# Editing an antibody against a Ner DNA-binding domain

Our target is a Ner winged helix-turn-helix DNA-binding domain-containing protein from unclassified Zetaproteobacteria.

Target sequence: MKPVQIKAALILTGRSQIDIANDLGVHVSRVNEVINNRSANKRIRIAIAKIVEKDVKAIWPDEAYRRPNGRIIEPARAAA

Starting antibody Fv, with heavy (HC) and light (LC) chains each numbered sequentially: VH: EVQLQESGPSLVKPSQTLSLTCSVTGDSITSRQWSWIRKFPGNKLEYMGYINQSGDTYYHPSLKSRISITRDTSKNQHYLQLSSVTTEDTATYYCANRIGEYWGEGTLVTVSA VL: DIVLTQSPATLSVTPGDSVSLSCRASQSVDFLFHWYQQKSHESPRLLIKYAKTLESGIPSRFSGSGSGTDFTLSINSVETEDFGMYFCQQTLDDIYTFGGGTKLEIK

Backbone model:
Amino acid sequence: MKPVQIKAALILTGRSQIDIANDLGVHVSRVNEVINNRSANKRIRIAIAKIVEKDVKAIWPDEAYRRPNGRIIEPARAAA
Amino acid sequence: EVQLQESGPSLVKPSQTLSLTCSVTGDSITSRQWSWIRKFPGNKLEYMGYINQSGDTYYHPSLKSRISITRDTSKNQHYLQLSSVTTEDTATYYCANRIGEYWGEGTLVTVSA
Amino acid sequence: DIVLTQSPATLSVTPGDSVSLSCRASQSVDFLFHWYQQKSHESPRLLIKYAKTLESGIPSRFSGSGSGTDFTLSINSVETEDFGMYFCQQTLDDIYTFGGGTKLEIK
Repeated sequence: MKPVQIKAALILTGRSQIDIANDLGVHVSRVNEVINNRSANKRIRIAIAKIVEKDVKAIWPDEAYRRPNGRIIEPARAAA
Repeated sequence: EVQLQESGPSLVKPSQTLSLTCSVTGDSITSRQWSWIRKFPGNKLEYMGYINQSGDTYYHPSLKSRISITRDTSKNQHYLQLSSVTTEDTATYYCANRIGEYWGEGTLVTVSA
Repeated sequence: DIVLTQSPATLSVTPGDSVSLSCRASQSVDFLFHWYQQKSHESPRLLIKYAKTLESGIPSRFSGSGSGTDFTLSINSVETEDFGMYFCQQTLDDIYTFGGGTKLEIK
């Protein structure tokens, strides 16, 4: 999904980026970086995905789990 | 309004496969994630698994060898199959969306010889 | 599995009392945590999603608090319609788990 689509999906849930940051105990800039594809922080990606009710790879299909340096971590597939 | 309804047999014999249908109205089944939950005698809830928008499935490890969740998007239905049942599988079975904003009425399934 | 431990197992109260129900997770679930009510012969009903967000149509006497491992459901001035089972749930992991439940009953 593009950043604007992720932001729109969050608006529909009624949860702000500040709300997510406070709930995770992180600075809001960290949440913003993940939404804008500047960070692949796994904990924040999982939180966003659960809130908007989509899988992480449905939101970030080409970057399932990406390190801050741009390297991709291939996550284990969910158990079938 | 989104509505869910379970259907299937209320009595299943041990070693058989339990098969249930969840019929969804008011939304497309490809727009949400859909789950099966069961409630045992004694008020214990177990989240059995869910199917996501892409058709990928996620199962409780204790059920992984016996469970299958599938869907038919043309009928707007999703299905539970639980093989090799025992009397310990006697429970009320519910379909719901992933976090239970919508629930079916539930159906009691008894596993008895 | 993430184990959720609910306490107390049973809570006997008089209508008008204010009460708190506890749920503790075996590891942090952040805020990916929910509360359900189930009355006799009914399907479960979502009360609180994401630790603190009141679901639409749920009375404001219900509230949720906590994050990480310790969560509380509060009912301010219990009404007769509130008696029944209460379950917590985590959805951080791909394997969702419920707590064992708290029965809220009339004293």

Every structure here is model-generated, and every binding effect is predicted from those structures rather than measured.

## 1. HC R98Y

We begin in CDR-H3, where HC Arg98 hydrogen-bonds to the backbone of target Lys50, close to its positive charge. The R98Y change is predicted to help binding, and this mutant becomes the incumbent, our best design so far.

Tyrosine packs against target Lys50 and Glu53, while HC Gln53 and LC Asp93 gain hydrogen bonds. In this background, trading repulsion for packing may explain the gain.

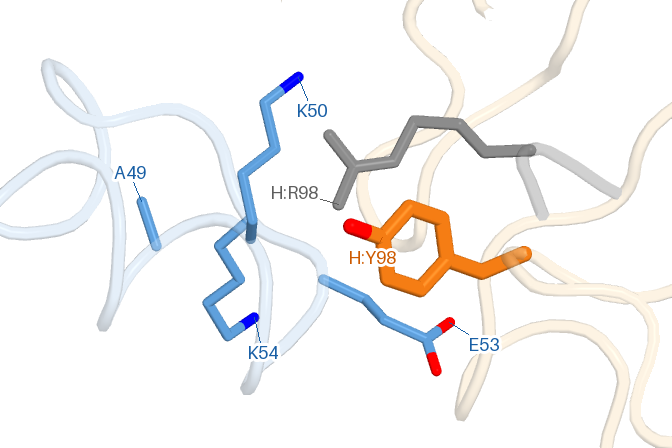
HC R98Y beside target Lys50, Glu53 and Lys54, with the old side chain gray, the new one orange and target residues blue. The close-ups each come from a single predicted structure, whose polar contacts are dashed; the discussion ignores those that don't recur across predictions.

## 2. LC F31L/L92V

LC Phe31, in CDR-L1, rests on the target's helical residues Asp23, Leu24, Ala47 and Ile51. LC Leu92, in CDR-L3, grazes target Ile46 and Lys50. The modeling suggests that F31L/L92V greatly loosens binding versus the incumbent.

No reliable complex emerges. Both side chains shrink, and I suspect the lost ring, but this pair cannot settle that.

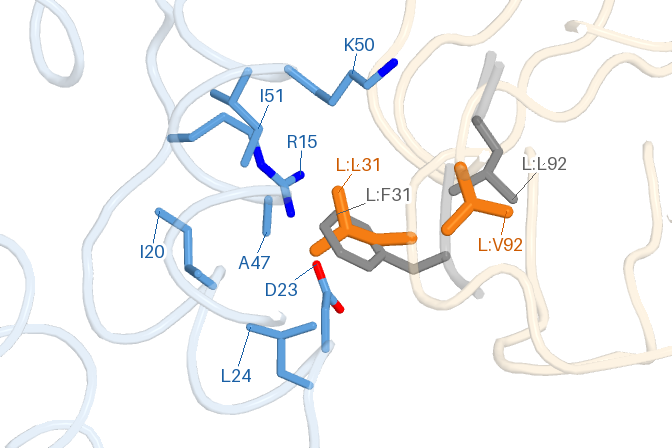
LC F31L/L92V with target Leu24, Ala47, Lys50 and Ile51.

## 3. HC R32K with LC Y50K

HC Arg32, in CDR-H1, just reaches target Glu53. LC Tyr50, in CDR-L2, lies against target Arg15 and Ile51. In this variant, the predicted bond with the target is far weaker than in the incumbent.

The model cannot place the antibody with confidence. Replacing a ring with a positive charge near target Arg15 is a plausible cause.

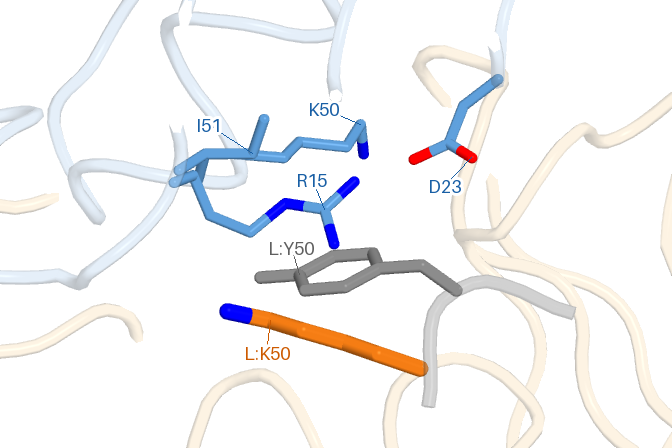
LC Y50K among target Arg15, Asp23, Lys50 and Ile51.

## 4. HC N52K with LC Y50W

HC Asn52, in CDR-H2, hydrogen-bonds to target Asp55, and LC Tyr50 covers target Arg15 and Ile51. Once N52K and Y50W are in the sequence, affinity is expected to be lower.

Yet the lysine forms a salt bridge with Asp55, and the tryptophan adds packing on target Lys50. HC Gln53 does lose its hydrogen bond to target Lys54. Perhaps the bulkier residues fit awkwardly, but the contacts don't clearly explain the loss.

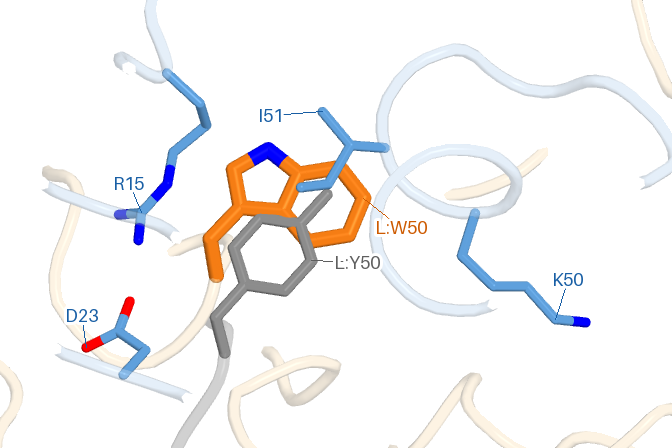
LC Y50W near target Arg15, Lys50 and Ile51.

## 5. LC F31V

Now we edit LC Phe31 alone, on its patch of target Asp23, Leu24, Ala47 and Ile51. Against the incumbent, the F31V variant loses heavily on predicted affinity.

The binding pose becomes uncertain, and this time one edit is responsible. Valine is hydrophobic too, but probably too short to span the patch.

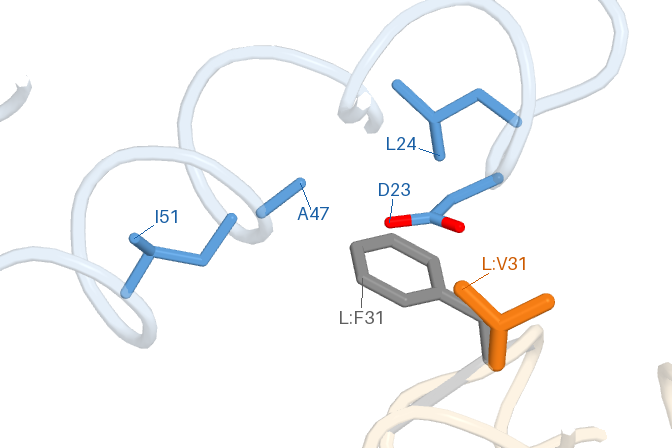
LC F31V laid onto the earlier design's pose, with target Asp23, Leu24, Ala47 and Ile51.

## 6. LC T91R/L92P

In CDR-L3, the backbone of LC Thr91 hydrogen-bonds to target Lys50, while LC Leu92 brushes target Ile46 and Lys50. By prediction, the T91R/L92P mutant should bind much less avidly than the incumbent.

We get no trustworthy pose. Arginine could repel the target's lysine, and proline could distort the backbone that receives it.

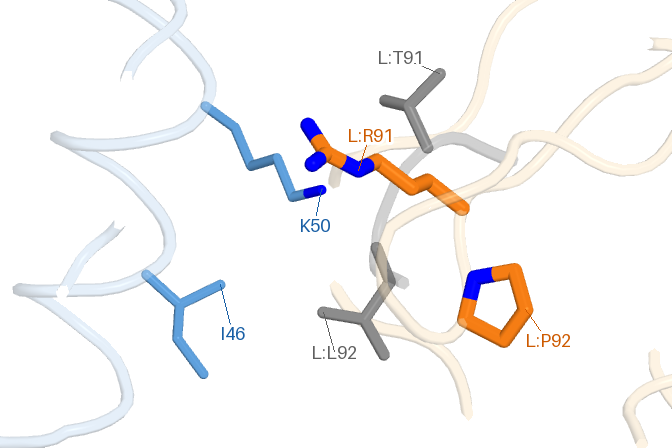
LC T91R/L92P laid onto the earlier design's pose, beside target Ile46 and Lys50.

## 7. HC I99A with LC T91I

HC Ile99, in CDR-H3, has no lasting contact with the target, and LC Thr91 holds target Lys50 through its backbone. The combined change is predicted to help binding, giving us a new incumbent that also retains HC Tyr98.

LC Ile91 keeps the backbone bond, and HC Ala99 packs on target Glu53. HC Gln33 and HC Tyr50 gain hydrogen bonds to target Asp55, and HC Asp56 no longer sits close to that like charge. HC Tyr98 loses its packing on target Lys50, and HC Gln53 its bond to target Lys54. The smaller alanine may let the heavy chain settle closer, though we cannot divide the credit.

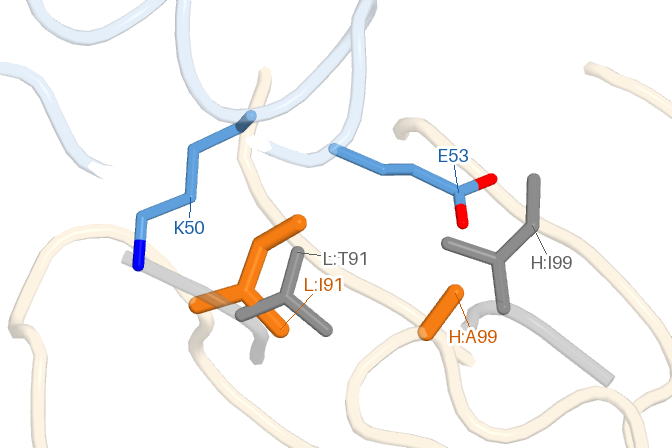
LC T91I and HC I99A with target Lys50 and Glu53.

## 8. HC N52S

We return to HC Asn52 and its hydrogen bond with target Asp55. The modeled complex suggests that N52S loosens binding versus the incumbent.

Serine scarcely reaches Asp55. HC Gln33 also loses its bond there, and new polar contacts from HC Gln53, Asp56 and Tyr58 apparently fail to compensate. Asparagine seems to have the length this network needs.

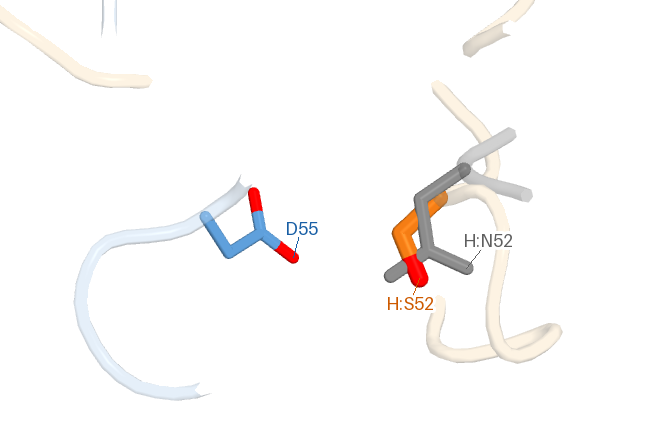
HC N52S next to target Asp55.

## 9. LC L32F/Y50D

LC Leu32, in CDR-L1, packs against target Ala47 and Lys50. LC Tyr50 contacts target Arg15 and Ile51 and hydrogen-bonds to the backbone of target Lys50. In the L32F/Y50D variant, the computed bond with the target is much weaker than in the incumbent.

No dependable arrangement is found. Aspartate might seem a partner for Arg15, but it gives up the ring's packing surface, and phenylalanine may crowd the helix.

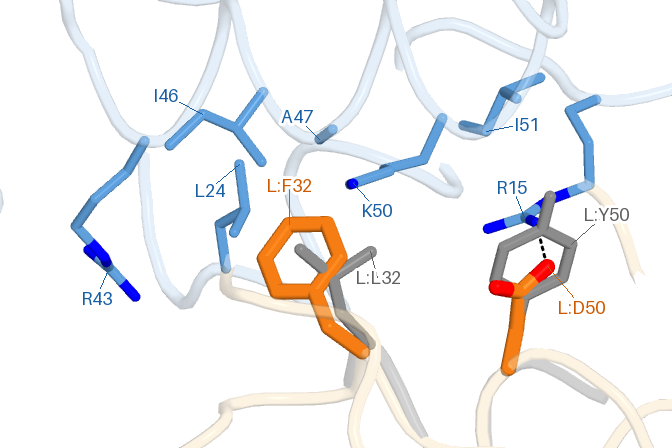
LC L32F/Y50D with target Arg15, Ala47, Lys50 and Ile51.

## 10. HC Y98R with LC Y50F

HC Tyr98 now hydrogen-bonds to target Lys50, as does LC Tyr50, which also packs on target Arg15 and Ile51. Once Y98R and Y50F are in the sequence, predicted affinity is higher. Both edits go into the incumbent, undoing our first edit.

Phenylalanine packs on target Arg15, Lys50 and Ile51, and the LC Leu92 backbone gains a bond to Lys50. The ring seems to matter more than the hydroxyl. HC Arg98 again sits near a like charge, so that repulsion is tolerable here, but neither edit's contribution is isolated.

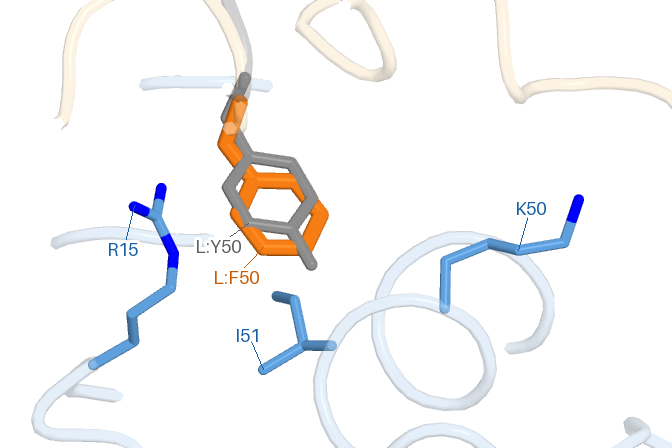
LC Y50F against target Arg15, Lys50 and Ile51.

## 11. HC E101D

HC Glu101, in CDR-H3, lies near the like-charged target Glu53. Against the incumbent, the E101D variant roughly ties on predicted affinity, so we keep glutamate.

The shorter aspartate makes no persistent target contact. Presumably the repulsion costs little to begin with.

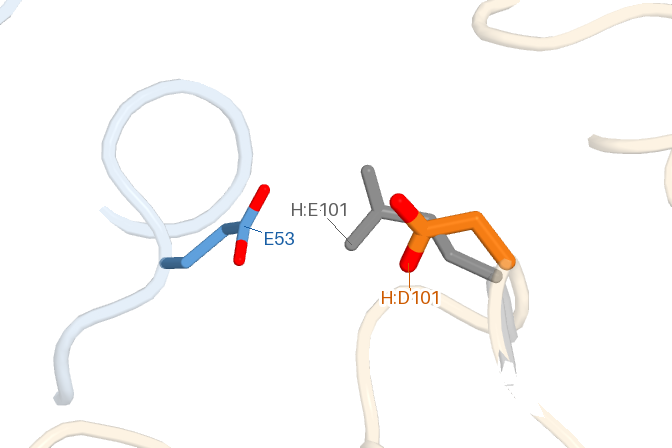
HC E101D and target Glu53.

## 12. LC F31K/L32S

LC Phe31 spans target Arg15, Asp23, Leu24, Ala47 and Ile51, while LC Leu32 meets target Ala47 and Lys50. The F31K/L32S mutant is expected to bind far less avidly than the incumbent.

The model finds no convincing way to dock it. Charged and polar side chains probably cannot replace the hydrophobic cover on these helices.

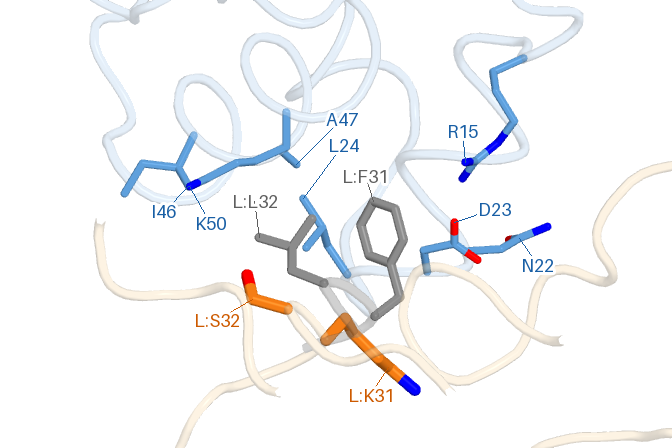
LC F31K/L32S with target Arg15, Asp23, Leu24, Ala47 and Lys50.

## 13. HC Y50V/N97D

HC Tyr50, in CDR-H2, packs on target Asp55 and hydrogen-bonds to it. HC Asn97, in CDR-H3, skims target Glu53. The Y50V/N97D change is predicted to hurt binding.

Valine loses steady contact, and aspartate puts a negative charge beside Glu53. HC Gln33 and LC Leu92 lose hydrogen bonds, although HC Tyr58 and LC Tyr96 gain them. A weakened network around target Asp55 and the new repulsion may both contribute.

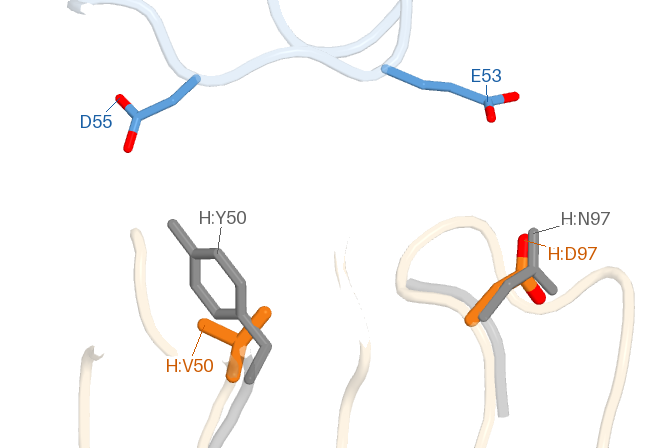
HC Y50V/N97D near target Glu53 and Asp55.

## 14. LC F31W/L92I

LC Phe31 covers its patch from target Arg15 to Ile51, and the LC Leu92 backbone bonds to target Lys50. The modeled complex suggests that F31W/L92I loosens binding versus the incumbent.

Tryptophan keeps most of the patch and hydrogen-bonds to target Asp23, but misses Ile51. LC Ile92 lacks the backbone bond, and LC Ile91 stops packing on Lys50. These losses seem to outweigh new contacts from HC Arg98 and LC Tyr96.

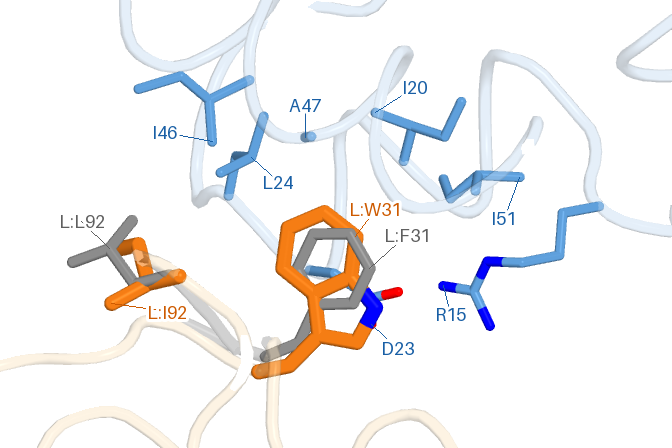
LC F31W/L92I with target Asp23, Leu24, Ile46 and Ile51.

## 15. LC F50I

LC Phe50 lies against target Arg15, Lys50 and Ile51. In the F50I variant, the predicted bond with the target is far weaker than in the incumbent.

Isoleucine reaches only Ile51. LC Leu92 loses its bond to target Lys50, and HC Tyr50 its packing on target Asp55. A flat ring probably lies along arginine and lysine side chains as a short, branched residue cannot.

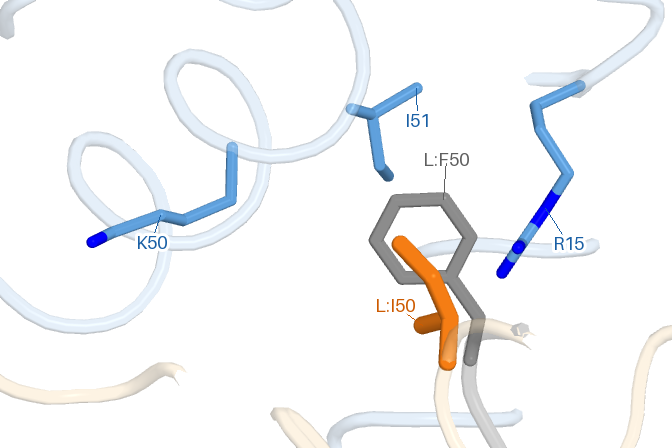
LC F50I beside target Arg15, Lys50 and Ile51.

## What this target wants

The best design is mutant 10, which differs from the start by HC I99A and LC Y50F/T91I. Its interface is modeled with confidence, and its predicted binding is far better than the starting antibody's.

Final sequence: VH: EVQLQESGPSLVKPSQTLSLTCSVTGDSITSRQWSWIRKFPGNKLEYMGYINQSGDTYYHPSLKSRISITRDTSKNQHYLQLSSVTTEDTATYYCANRAGEYWGEGTLVTVSA VL: DIVLTQSPATLSVTPGDSVSLSCRASQSVDFLFHWYQQKSHESPRLLIKFAKTLESGIPSRFSGSGSGTDFTLSINSVETEDFGMYFCQQILDDIYTFGGGTKLEIK

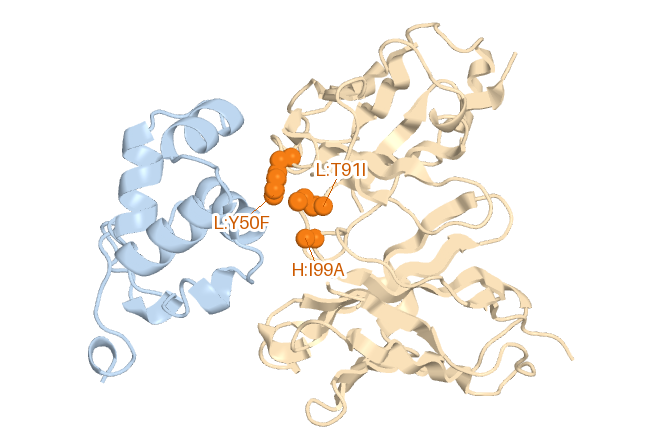
The final complex, with the target pale blue, the binder pale orange and side chains that differ from the start as orange spheres.

The predictions favor phenylalanine at LC 31, over target Leu24, Ala47 and Ile51, and at LC 50, against target Arg15, Lys50 and Ile51, with LC Leu32 alongside. They favor a backbone at LC 91 to 93 that can hydrogen-bond to target Lys50. Around target Asp55, they favor neutral hydrogen-bond donors with enough reach: HC Gln33, Tyr50 and Asn52. Small HC Ala99 and hydrophobic LC Ile91 are favored as a pair.

They argue against aliphatic or charged replacements for the two light-chain rings, and against shortening HC Asn52. From paired edits only, they also caution against tryptophan at LC 31 or 50, arginine and proline at LC 91 and 92, and a new acid beside target Glu53.